A site made of a flexible-looking N-terminal loop and neighbouring helices poses a mixed chemical problem. The loop offers backbone polar groups, while the helices place aromatic rings close to charges, so a binder must cover greasy surface without stranding polar atoms. The target here was a PH domain-containing protein from Actinomycetes, and the binder was an antibody Fv.

Target sequence: MAKNGPVYDRREQYDQIVSGLLDGERVIAVYDAIGAGTGFIGITDLRVIIQDKSFIGKKVALVSVPYSKISSVAVVSNKSFGGSFFSTSSIAVTAGTHVHEIEFRGSDKAHHVHNVVLWHITR

Starting Fv: VH: EVQLQQSGADLVKPGASVKLSCTASGFTSTIYYIHWVKQRPEQGLEWIGRIVTGKGDTKYDPKFQGKATITTDTSSNTAYLQLSSLTSEDTAVYYCASHDIFSWFSLDYWGQGTSVTVSS VL: DIQMTQSPASLSASVGETVTITCRASGNIENILAWYQQKQGKSPQLLVYSADLLADGVPSRFSGSGSGTQYSLKINSLQPEDFGSYYCQHMHNGRATFGGGTKLEIK

All structures and binding effects described here came from a prediction model, not from laboratory experiments. H: and L: mark heavy- and light-chain residues, numbered sequentially along each chain, and unprefixed residues belong to the target. Each variant was compared with the reference, the best design up to that point.

## Variant 1: H:Thr30Trp

H:Thr30, in CDR-H1, only grazed Trp119. With tryptophan there, the design ranked worse. The new ring did rest against Trp119, so added contact alone did not explain the result.

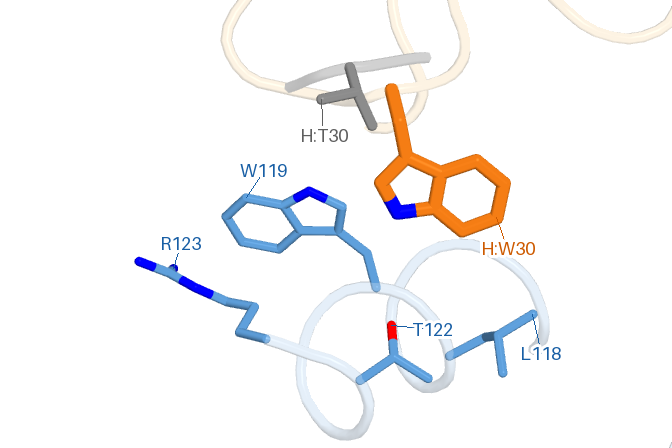
H:Thr30Trp near Trp119 and Arg123, with the old side chain gray, the new one orange and target residues blue. Each close-up shows one of several predicted models, with close polar atoms joined by dashes; only those that persist from model to model count as bonds in the text.

## Variant 2: H:Phe105Glu

H:Phe105, in CDR-H3, lay against Val7 and Asp108. Replacing it with glutamate left predicted binding about the same. The glutamate hardly reached Val7, and the pose shifted. H:Trp104 lost packing, while new hydrogen bonds to Tyr31, His112 and Asn115 may have compensated.

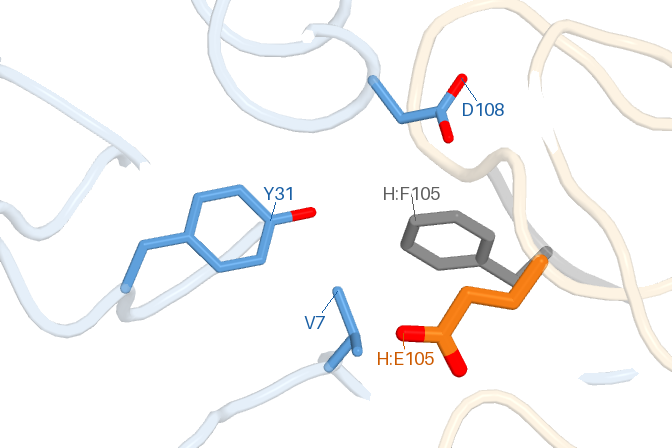
H:Phe105Glu with Val7, Tyr31 and Asp108.

## Variant 3: H:Asp100Thr and L:His92Lys

H:Asp100 in CDR-H3 had no stable target contact, and L:His92 in CDR-L3 brushed Asp108. Together, the mutations were predicted to boost binding, and this variant became the reference. Neither residue gained contacts. A more positive net charge near Asp108 might have helped, but the two effects could not be separated.

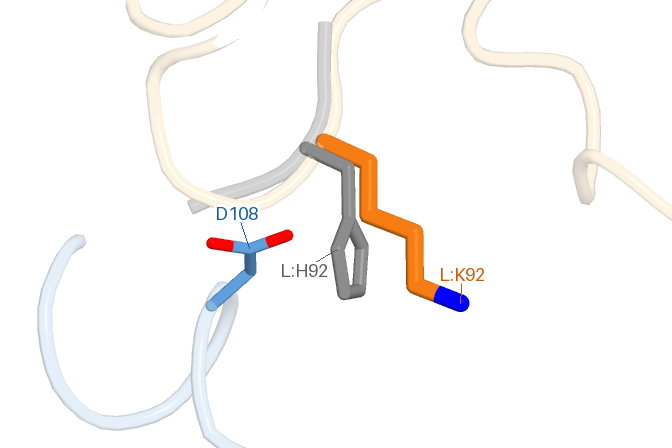
L:His92Lys beside Asp108.

## Variant 4: H:Trp104Phe

H:Trp104, in CDR-H3, nestled against the helix residues His111, His112 and Asn115. The phenylalanine variant was expected to be a much weaker binder. It could not be placed reliably on the target, suggesting that the indole's larger surface or its NH group mattered.

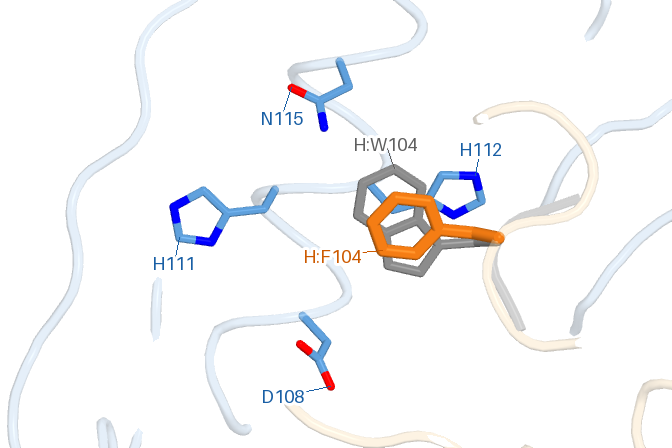
H:Trp104Phe with Asp108, His111, His112 and Asn115.

## Variant 5: H:Phe102Tyr and L:Leu53Arg

H:Phe102 in CDR-H3 contacted Ile28 and Trp119 and made a backbone hydrogen bond with Gly5, while L:Leu53 in CDR-L2 covered Pro6 and Tyr8. This pair ranked far worse. In a shifted pose, the tyrosine left Trp119 and Gly5 for Ala2, and the arginine traded packing for a hydrogen bond to Tyr8. Either could have disturbed a nonpolar contact.

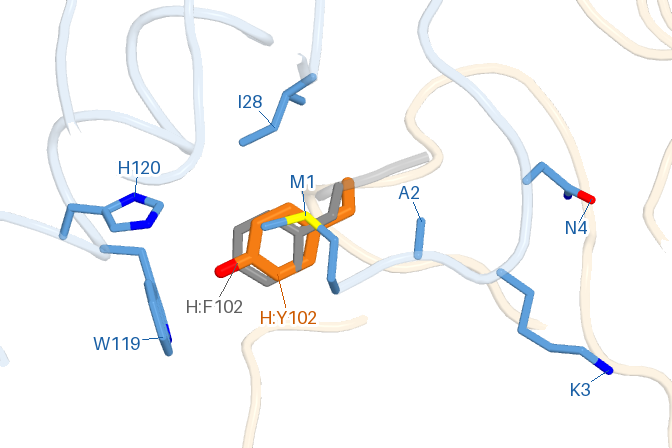
H:Phe102Tyr with Ala2, Ile28 and Trp119.

## Variant 6: L:Leu53Ser

Here L:Leu53 alone was changed, to serine, at its contact with Pro6 and Tyr8. Predicted binding diminished sharply, and no dependable binding mode emerged. Serine was probably too small and polar to cover those rings.

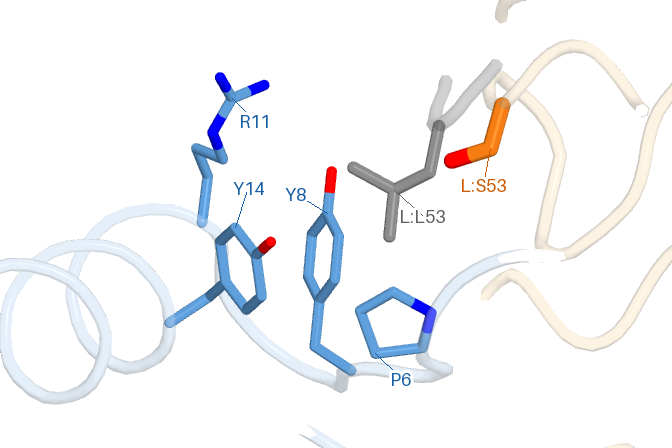
L:Leu53Ser with Pro6, Tyr8 and Tyr14.

## Variant 7: L:Tyr49Arg

The framework residue L:Tyr49 leaned on Gly5 and Pro6. With arginine, the Fv was predicted to bind more tightly and became the reference. The arginine kept only the Gly5 contact, while L:Ser50 moved its hydrogen bond from the backbone of Pro6 to that of Tyr8. The loop may have settled more favorably.

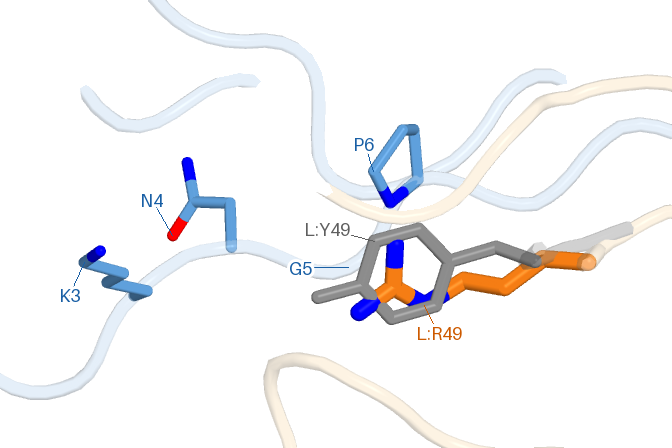
L:Tyr49Arg beside Asn4, Gly5 and Pro6.

## Variant 8: L:Gly94Arg

L:Gly94, in CDR-L3, sat at the fringe of Asp108. Arginine made no appreciable difference to the ranking. It merely skimmed Asp108 and His111, forming no salt bridge.

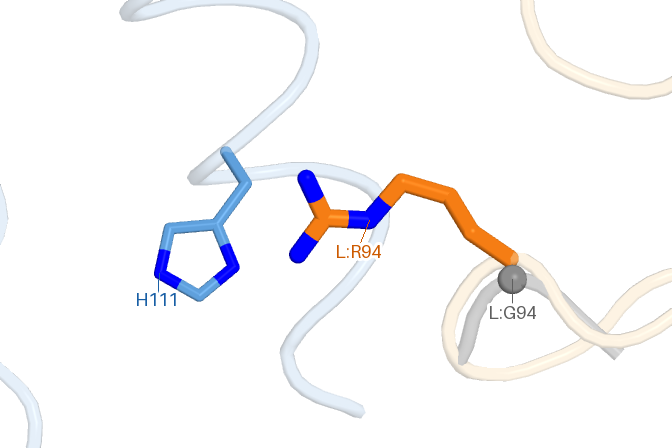
L:Gly94Arg near His111.

## Variant 9: L:Leu53Ser

The serine mutation was repeated on the current reference, where L:Leu53 touched Tyr14 as well as Pro6 and Tyr8. It again ranked far worse. Serine kept only a faint contact with Pro6, L:Ser50 returned to the Pro6 backbone, and H:Phe102 lost its bond to Gly5. The leucine seemed to help position the whole loop.

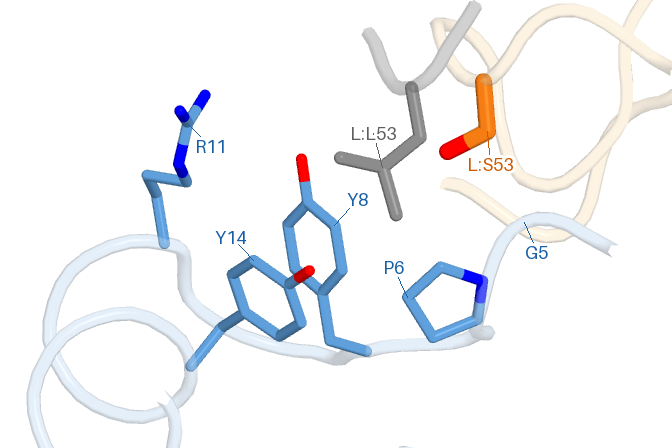
L:Leu53Ser among Pro6, Tyr8 and Tyr14.

## Variant 10: L:Asp56His

L:Asp56, in CDR-L2, made only glancing contact with Lys3. Expected binding was essentially unchanged with histidine. Its contact was equally slight, suggesting that this position contributed little.

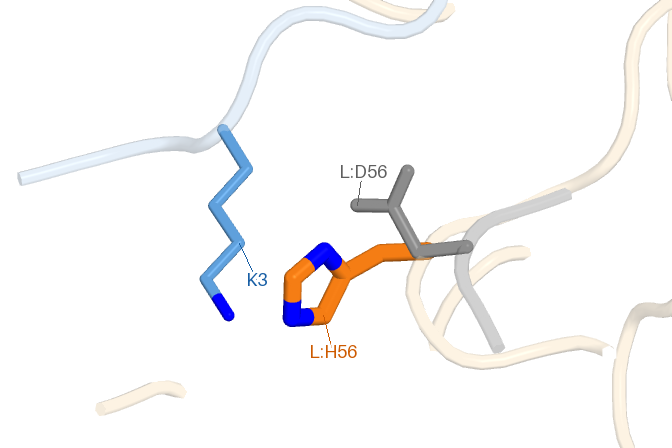
L:Asp56His near Lys3.

## Variant 11: L:Asp52Glu

L:Asp52, in CDR-L2, lay against Tyr8, hydrogen-bonded to it and formed a salt bridge with Arg11. The glutamate variant was predicted to bind far more weakly. All those contacts survived, although L:Ser50 slipped from the Tyr8 backbone to Pro6. The extra methylene may have nudged the loop, but the contacts hardly explained so large a drop.

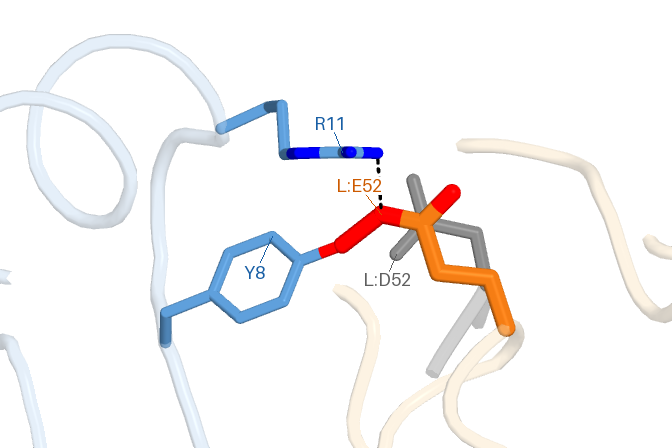
L:Asp52Glu with Tyr8 and Arg11.

## Variant 12: H:Phe102Trp, H:Trp104Ser and L:Ile32Glu

H:Phe102 met Gly5, Ile28 and Trp119, H:Trp104 lay along the helix, and L:Ile32 in CDR-L1 grazed Lys109. The triple mutant ranked far worse, and its position on the target was uncertain. Losing H:Trp104 was a plausible cause given variant 4, though the other mutations may have contributed.

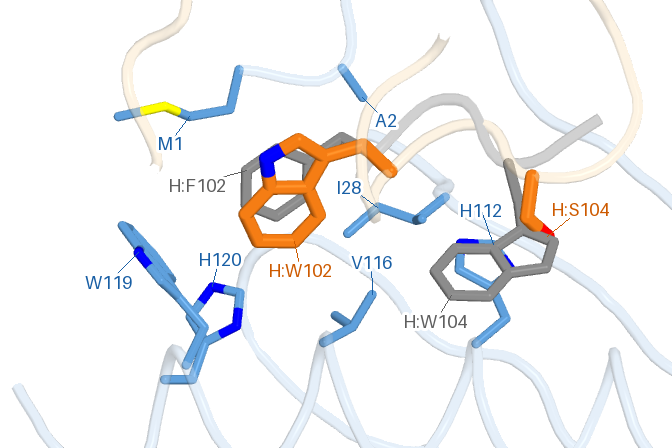
H:Phe102Trp and H:Trp104Ser with Ile28, His112, Val116 and Trp119.

## Variant 13: H:Thr100Asp and H:Phe105Tyr

H:Thr100 scarcely reached Ala2, while H:Phe105 contacted Val7, Tyr31 and Asp108. Restoring aspartate and introducing tyrosine was predicted to diminish binding. The tyrosine kept the same partners, the aspartate found none, and L:Asn93 lost a hydrogen bond to Ser107. The returning charge or the added hydroxyl could have been responsible.

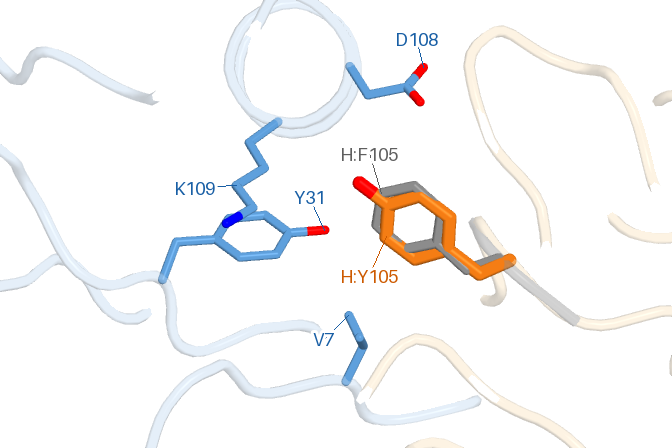
H:Phe105Tyr with Val7, Tyr31 and Asp108.

## Variant 14: H:Ser29Asp, L:Glu30Asp and L:Asn93Asp

H:Ser29 in CDR-H1 hydrogen-bonded to Trp119 through its backbone. L:Glu30 in CDR-L1 formed salt bridges with Arg105 and Lys109, close to Asp9, and L:Asn93 in CDR-L3 bonded to Ser107 and Asp108. With aspartate at all three, the design was expected to be a stronger binder and became the reference.

H:Asp29 added a salt bridge to Arg123, and L:Asp30 kept its bridges while resting against Asp9. L:Asp93 retained the backbone bond to Asp108 but lost Ser107. The new bridge may have outweighed the like charges near Asp9 and Asp108, although no mutation was tested alone.

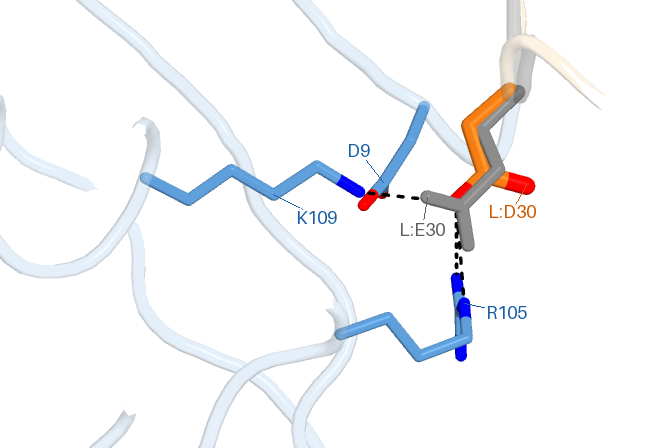
L:Glu30Asp with Asp9, Arg105 and Lys109.

## Variant 15: H:Thr28Ile and L:Asp93Asn

H:Thr28 in CDR-H1 brushed Met1, and L:Asp93 made its backbone bond to the like-charged Asp108. The variant ranked far worse. Asparagine kept that bond without the charge conflict, but isoleucine found no lasting partner. H:Asp29 lost its hydrogen bond to Trp119 and H:Trp104 lost one to the Asp108 backbone, so the cost may have been indirect.

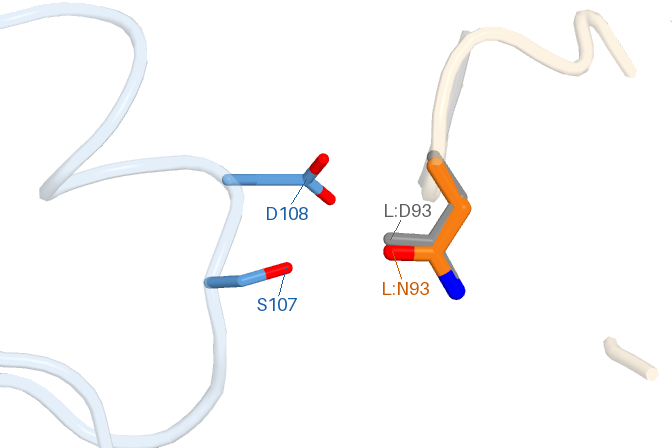
L:Asp93Asn with Ser107 and Asp108.

## Variant 16: H:Phe27Tyr, H:Ile101Leu and L:Asp93Tyr

H:Phe27 in CDR-H1 had no consistent contact, and L:Asp93 adjoined Asp108. H:Ile101 in CDR-H3 touched Asn115, Val116 and Trp119, with a backbone bond to His112. The combination was predicted to bind more weakly. H:Tyr27 reached Ala2, and L:Tyr93 gained hydrogen bonds to Ser107 and the Phe86 backbone. However, H:Leu101 and H:Trp104 both lost Asn115, perhaps loosening the fit against the helix.

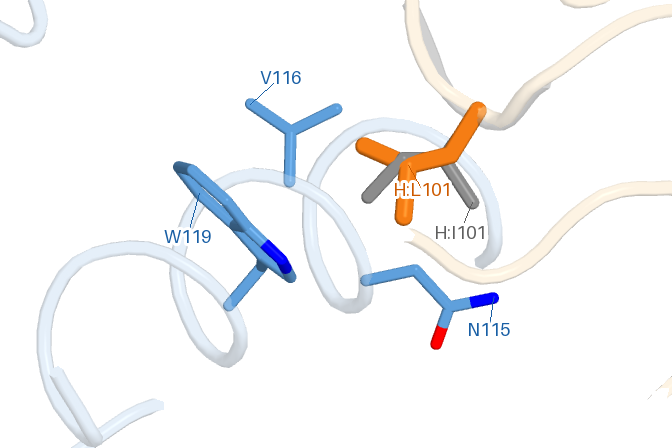
H:Ile101Leu with Asn115, Val116 and Trp119.

## The resulting design

Variant 14 was the best overall, ranking far better than the start with a confidently modelled interface. It carried H:Ser29Asp, H:Asp100Thr, L:Glu30Asp, L:Tyr49Arg, L:His92Lys and L:Asn93Asp.

Final Fv: VH: EVQLQQSGADLVKPGASVKLSCTASGFTDTIYYIHWVKQRPEQGLEWIGRIVTGKGDTKYDPKFQGKATITTDTSSNTAYLQLSSLTSEDTAVYYCASHTIFSWFSLDYWGQGTSVTVSS VL: DIQMTQSPASLSASVGETVTITCRASGNIDNILAWYQQKQGKSPQLLVRSADLLADGVPSRFSGSGSGTQYSLKINSLQPEDFGSYYCQHMKDGRATFGGGTKLEIK

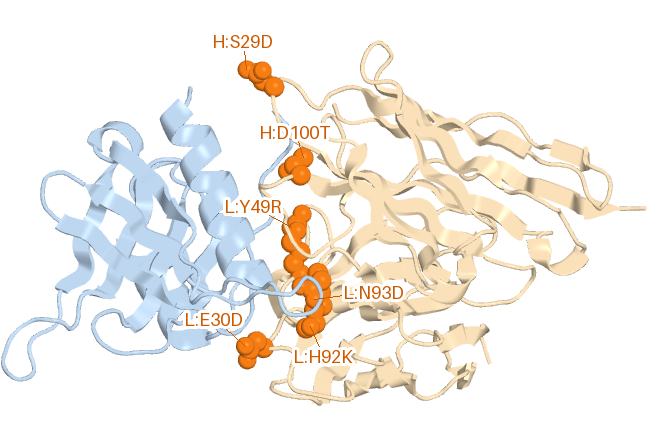
The final complex, with the target pale blue, the binder pale orange and side chains that differ from the start as orange spheres.

## What this target wants

The predictions favored a hydrophobic CDR-H3 against the helix, with tryptophan at H:104 beside His111, His112 and Asn115. H:Ile101 and H:Phe102 covered Trp119 in the best design, though neither was mutated alone, and H:105 was more forgiving. Along the N-terminal loop, the predictions favored leucine at L:53 over Pro6 and Tyr8, a short acid at L:52 for Tyr8 and Arg11, and arginine at L:49.

At the rim, aspartates at H:29 and L:30 faced target cations, but they were favored only as a group with L:Asp93, just as H:Thr100 was only with L:Lys92. The predictions argued against shrinking H:Trp104, making L:53 small and polar, lengthening L:Asp52 or placing tryptophan at H:30.